Target, bacterial dihydrofolate reductase: MRDLVYHVAVSLDGFIAGRNGDASMFPDGDHAEAYLAQLKDYDTVIMGRRTYEYGYSFGLEPGQRAYPHMRHVVMSTSLRLPGDAVEVWNGDAADRVEALKRDTGTPIYLCGGGTLAGALHQNGLIDRMVLKICPLTLGEGVPLLAGAMDATRWRLSGQVTYASGVIEAHYLAA

Starting nanobody (VHH): QVQLQESGGGLVQPGGSLRLSCAASGTGFNILEMGWYRQAPGKERELVASIRLWGGDKYAESVEGRFTISRDNVKNTLYLQMNSLKPEDTAMYYCRDSYEDSWGQGTQVTVSS

Co-folded model of the target and the binder:
């Protein structure tokens, strides 16, 4: 089965975005260049509606892939997009993602956000976390994993320290 | 595959302005990261400015405050507004799509006193 990889920037205090999903305060630097190269490891991206729509502030057009090399899936019951370049999946995210994991391909890029990631985590579907731990505190915002869940252990499998002050940590499900 | 074509270069006096354009066409156009690079004779190619999805604009220290990168995603065009030009800005200017690792052929900017 293909790994589902939650690959995301997170504040020291556990948020992937601030109020209203604003992620503009996360730092730039050499880790961003590394991230661009790492995107080539994924042939498929999944994300929630809010994550997709955040791209509009950077000029993403409705129906346009943010990651044009990838199969591009948005989980939403209400989002409608023009064209066929971006797939919108309605229904149980866990069932749909579990089926996707049975296909052949690269690891699946889970881009965010906290609600989708929380739901997939509750169903034991996230195999790896690649966390870009950023040197900032937000105080509030979108948590890394939203929703009720049991305490779960993860095993550190690697890390990279960037000149930007970002620590990229790789965790495997235990 | 994306194809990139620069335009808008030319000869300009010190203190003048130019606006470079980079038209993107073909398959694979994306908004992940695009940028302007320049290469003066006998020098290495250097980043001038870049614009990135999920990030802000980035500028070389030598051009910050004078140059502005922007893009029009409807027209699939990247721009570089160059103000207060100096002789040191003389170079061949290249557009790059960093994700596709694609380069345009370049447009010459010459700032002569």
């Amino acid at each position: 089965m293909r790994d589902l990889v939650y690959h995301v920037a997170v504040s020291l205090d556990g948020f992937i975005a601030g109020r209203n999903g604003d992620a503009s305060m996360f730092p730039d630097g050499d880790h961003a260049e590394a991230y661009l190269a790492q995107l080539k490891d994924y042939d498929t991206v999944i994300m929630g509606r809010r994550t997709y729509e955040y791209g509009y502030s950077f000029g993403l057009e409705p129906g346009q892939r943010a990651y044009p090399h990838m199969r591009h899936v948005v989980m939403s019951t209400s989002l409608r997009l023009p064209g066929d370049a971006v797939e919108v999946w309605n229904g149980d995210a866990a069932d749909r993602v579990e089926a996707l994991k049975r296909d052949t391909g690269t690891p699946i890029y889970l881009c965010g956000g906290g609600t989708l990631a929380g739901a997939l985590h509750q169903n034991g579907l996230i195999d790896r976390m690649v966390l870009k731990i950023c040197p900032l505190t937000l105080g509030e915002g979108v948590p890394l994993l939203a929703g009720a869940m049991d305490a779960t252990r993860w095993r550190l499998s690697g890390q990279v320290t960037y000149a930007s002050g970002v620590i990229e940590a790789h965790y495997l499900a235990a | 595959q994306v194809q990139l074509q620069e335009s808008g270069g030319g000869l300009v006096q010190p203190g003048g302005s130019l606006r470079l354009s980079c038209a993107a066409s073909g398959t694979g156009f994306n908004i992940l990261e695009m940028g302007w690079y320049r290469q003066a004779p006998g020098k290495e190619r250097e980043l001038v400015a870049s614009i990135r999805l999920w990030g802000g604009d980035k500028y070389a220290e030598s051009v910050e405050g004078r140059f502005t990168i922007s893009r029009d995603n409807v027209k699939n065009t990247l721009y570089l507004q160059m103000n207060s030009l100096k002789p040191e800005d003389t170079a061949m200017y290249y557009c790059r799509d960093s994700y596709e690792d694609s380069w345009g052929q370049g447009t010459q900017v010459t700032v002569s006193s």

The site spanned the target's loop around A23–D28, the helical residues A32, E33, L36 and K40, and a stretch from T51 to H69 rich in aromatic side chains. All structures and binding effects here came from computation, with nothing measured. Numbering runs sequentially along each chain, without an antibody scheme, and every edit refers to the binder.

## Candidate 1: W54Q

With W54Q in CDR2, computed binding went down. The tryptophan had rested against target Y54 and G55 and hydrogen-bonded to target Y67, whereas the variant could not be placed reliably. Glutamine can also form hydrogen bonds, so the missing ring was the likelier problem. The starting sequence remained the working design.

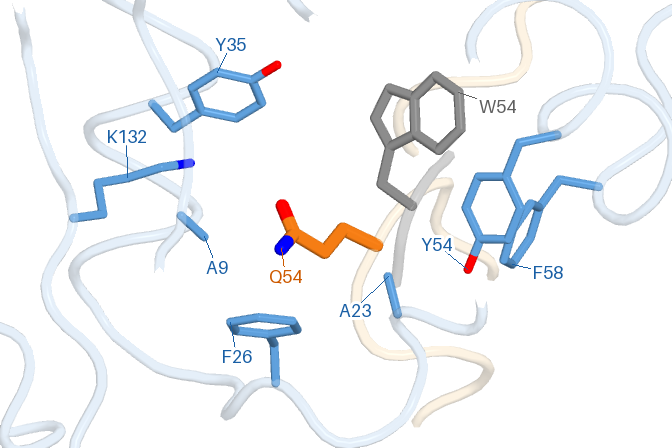
W54Q near target F26, Y54 and F58, with the old side chain gray, the new one orange and target residues blue. The close-ups each come from a single predicted structure, whose polar contacts are dashed; the discussion ignores those that don't recur across predictions.

## Candidate 2: S98D/Y99F

The CDR3 pair S98D/Y99F left computed binding about level and was not kept. Position 98 only grazed target L36 as either residue. F99 retained the tyrosine's backbone hydrogen bond to target K40 and its contacts with L39 and H69, and now leaned on L36 and Y67 instead of K40. The pose shifted, with gains and losses in the other loops that may have canceled out.

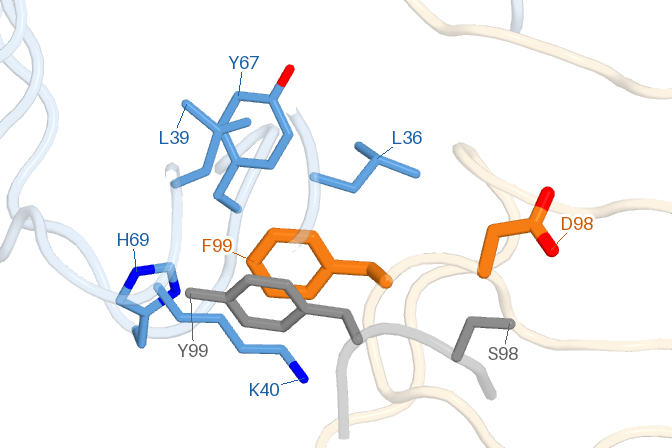
S98D/Y99F beside target L36, L39, K40, Y67 and H69.

## Candidate 3: E33R/K58R

E33R/K58R was superior by the score and became the working design. In CDR1, the glutamate had touched target L36; R33 kept that contact and formed salt bridges with target D28 and E33. In CDR2, the lysine had scarcely reached D28, while R58 lay against it and hydrogen-bonded to the backbone of target S24 and F26.

Elsewhere in the binder, S50 gained a hydrogen bond to target D28, R52 one to the F26 backbone, and R96 a salt bridge to target E33. Replacing a negative charge with a positive one beside an acidic patch was a plausible explanation, though neither edit was tested alone.

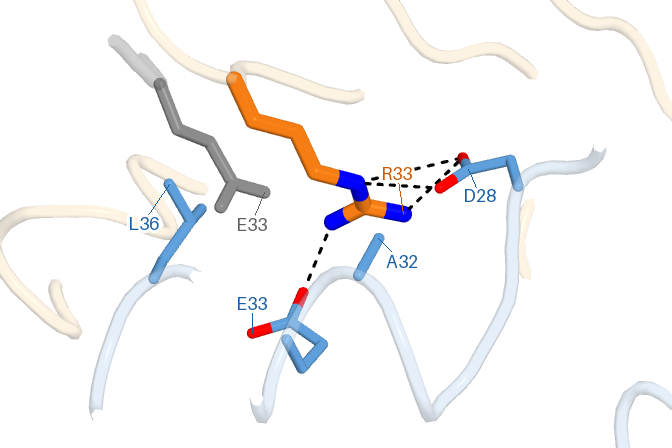
E33R beside target D28, A32, E33 and L36.

## Candidate 4: W54T

W54T was computed to be strongly unfavorable and was dropped. In the working design, the tryptophan spread across target T51, Y54, G55 and Y67 and hydrogen-bonded to Y67. Threonine gave no dependable pose. Like glutamine, it probably could not replace that broad, flat surface.

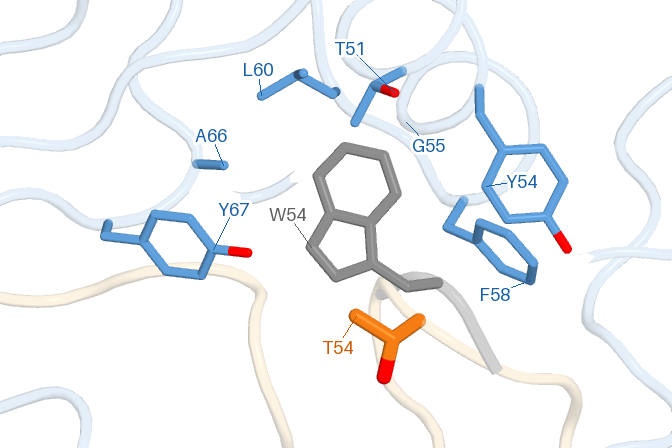
W54T among target T51, Y54, G55 and Y67.

## Candidate 5: Y99L

Computed binding fell with Y99L, so the tyrosine stayed. It had contacted target P68 and H69, hydrogen-bonding to H69 and, through its own backbone, to K40. The leucine variant's placement was uncertain. Since phenylalanine had been tolerated alongside S98D in the starting design, the aromatic ring may have mattered more than the hydroxyl.

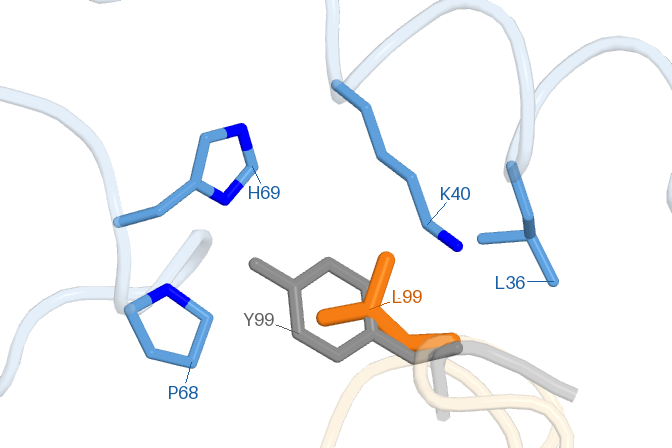
Y99L beside target L36, K40, P68 and H69.

## Candidate 6: I31F/L32A

I31F/L32A in CDR1 proved far inferior by the score and was set aside. I31 had sat against target L60, and L32 against target L36 and Y67. No convincing complex emerged for the variant. A ring at 31 may have crowded the site, or alanine at 32 may have left a gap.

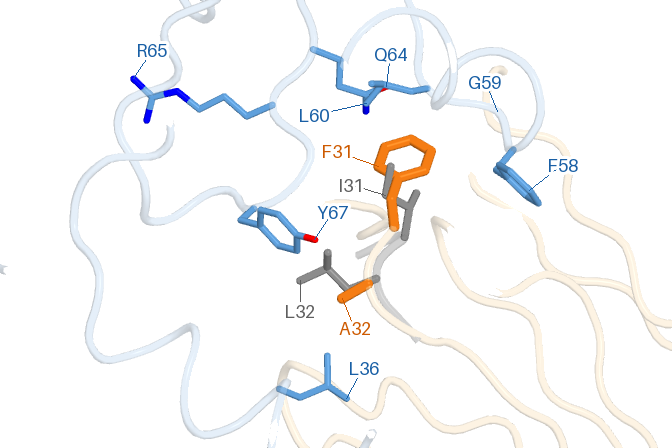
I31F/L32A near target L36, L60 and Y67.

## Candidate 7: I31W/L32G

For I31W/L32G, computed binding dropped sharply, and the working design stood. The same hydrophobic contacts with target L60, L36 and Y67 were at stake, and again the pose was unresolved. Both pairs enlarged 31 while shrinking 32, so the two effects could not be separated.

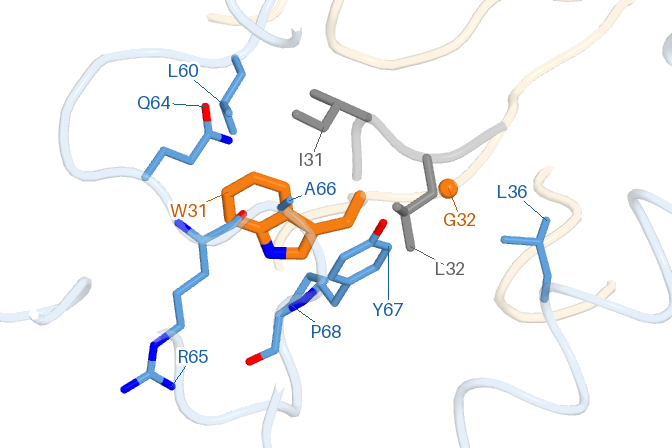
I31W/L32G laid onto the earlier design's pose, near target L36, L60 and Y67.

## Candidate 8: L53V

The CDR2 edit L53V sent computed binding steeply down and was discarded. Leucine had nestled against target G55, F58 and A66; with valine, the binder found no trustworthy position. Valine is also hydrophobic but is shorter and branches next to the backbone, which suggested that reach and shape mattered here.

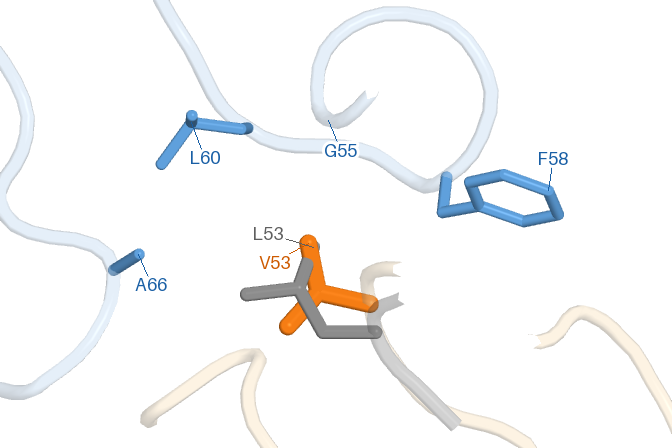
L53V beside target G55, F58, L60 and A66.

## Candidate 9: L32V/R33G

L32V/R33G was computed to be highly unfavorable and was not adopted. It shortened the side chain touching target L36 and Y67 and removed the one bridging target D28 and E33. The resulting pose was too uncertain to read. Lost packing, lost charge or a more flexible CDR1 could each have contributed.

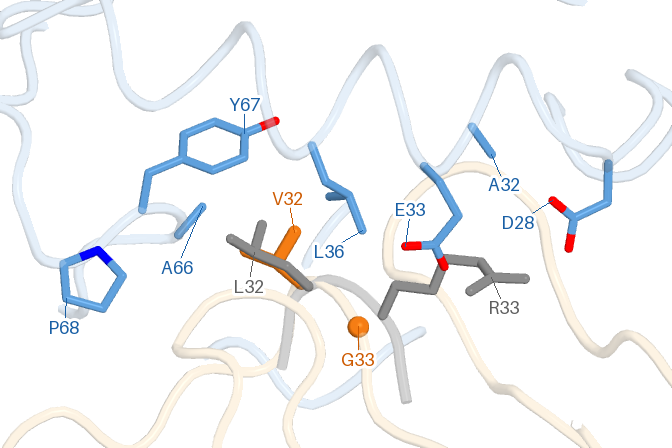
L32V/R33G near target D28, E33, L36 and Y67.

## Candidate 10: R33K

R33K made no real difference to computed binding, and arginine was retained. Lysine reproduced the salt bridges to target D28 and E33 and the contact with L36. Binder N30 picked up target P68, while binder S98 lost its hydrogen bond to target E33. A long, positive side chain of either kind appeared sufficient.

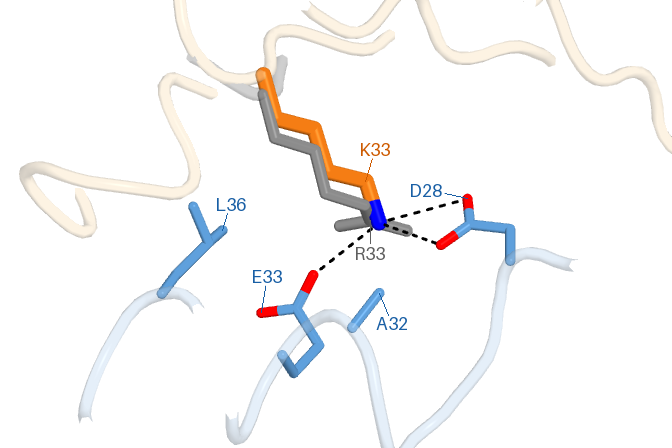
R33K beside target D28, A32, E33 and L36.

## Candidate 11: S50N/S98G

By the score, S50N/S98G was much inferior, and both serines stayed. S50 in CDR2 had hydrogen-bonded to target D28, and S98 in CDR3 to target E33. The variant had no well-defined pose. Asparagine may have been too long at 50, and glycine offered no hydroxyl at 98, but neither change was isolated.

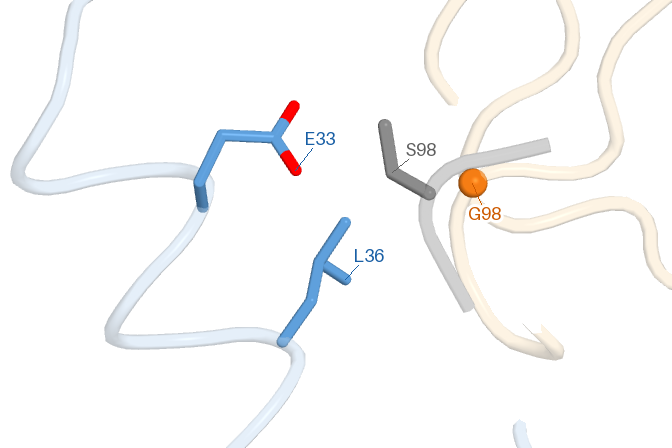
S98G beside target E33 and L36.

## Candidate 12: L53G/G56L

Computed binding went down heavily with L53G/G56L, which was left behind. It removed the leucine lying against target G55, F58 and A66 and added bulk where binder G56 had only brushed F58. No reliable placement resulted. Given L53V, losing the leucine could have been enough, leaving the effect of G56L unknown.

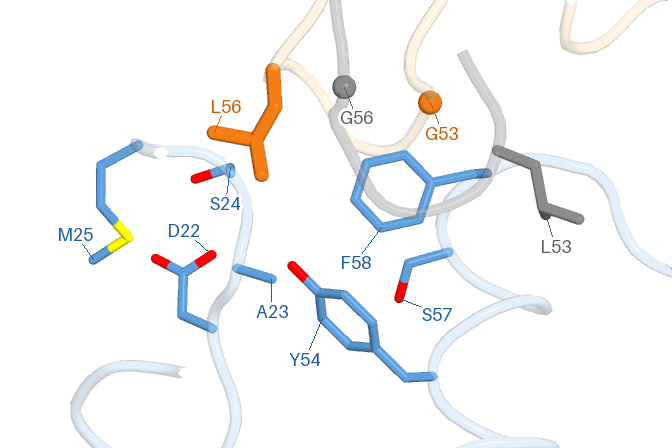
L53G/G56L laid onto the earlier design's pose, near target A23, S24, Y54 and F58.

## Candidate 13: R96Y

R96Y in CDR3 was computed to be unfavorable and was not carried forward. The arginine's salt bridge to target E33 disappeared, and tyrosine made no lasting contact with the target. Binder S50 and R58 also lost their hydrogen bonds, although N30 gained contact with target P68. The charge at 96 may have helped steady the wider polar network.

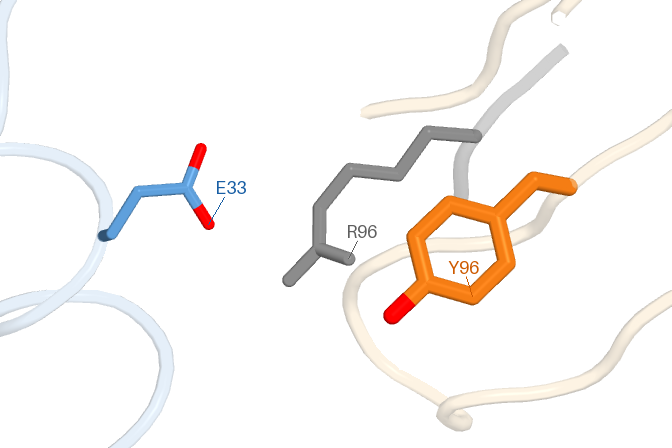
R96Y beside target E33.

## Candidate 14: G55F

With G55F in CDR2, computed binding went up, and this became the working design. Glycine had only skimmed target A23, S24 and F58, whereas phenylalanine settled against A23 and F26, probably covering nonpolar surface that had gone unused. Binder W54 gained a backbone hydrogen bond to target Y54, and binder Y99 bonded to the target H69 backbone. Binder R52 lost its hydrogen bond to target F26.

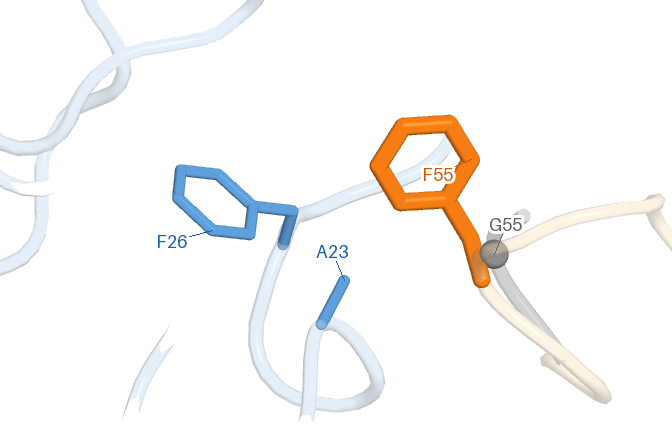
G55F beside target A23 and F26.

## Candidate 15: R58A

R58A came out superior by the score and was kept. The arginine's hydrogen bonds to the backbone of target S24 and F26 vanished, and alanine made only glancing contact with D28. Binder R52, however, regained its hydrogen bond to the F26 backbone. The two arginines may have competed for this loop, though the contacts did not fully explain the gain.

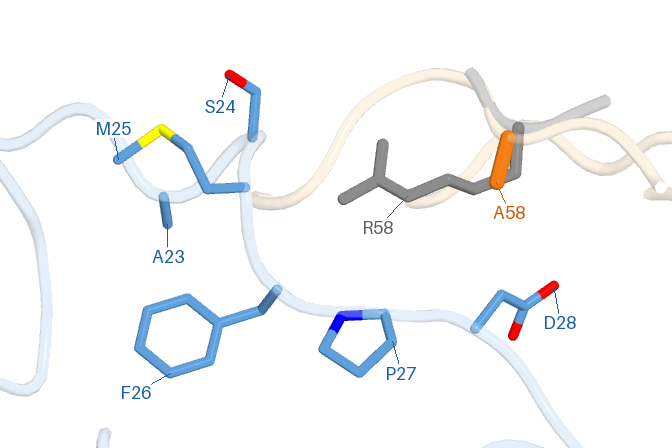
R58A beside the target loop from A23 to D28.

The best design overall carried E33R, G55F and K58A, the last reached by way of arginine. Its computed binding was far above that of the start, and its interface was predicted with confidence.

Final sequence: QVQLQESGGGLVQPGGSLRLSCAASGTGFNILRMGWYRQAPGKERELVASIRLWFGDAYAESVEGRFTISRDNVKNTLYLQMNSLKPEDTAMYYCRDSYEDSWGQGTQVTVSS

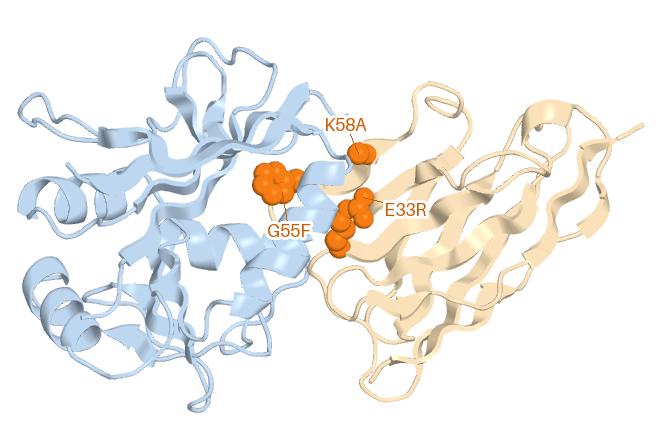
The final complex, with the target pale blue, the binder pale orange and side chains that differ from the start as orange spheres.

Against the target's acidic D28 and E33, the predictions favored positive charge: arginine or lysine at binder position 33 and arginine at 96, with R52 and the small hydroxyls of S50 and S98 completing the network. At 58, alanine was preferred to arginine despite making less contact.

On the nonpolar surfaces, they favored leucine at binder 53 against target F58 and A66, tryptophan at 54 against target Y54 and Y67, phenylalanine at 55 against target A23 and F26, and an aromatic ring at 99 near target K40 and H69. Binder I31 and L32 were best left in place, on the evidence of paired edits only. The changes to avoid were shrinking 53 or 54, removing the ring at 99, enlarging 31 while trimming 32, and stripping charge or hydrogen-bond donors from the group facing target D28 and E33.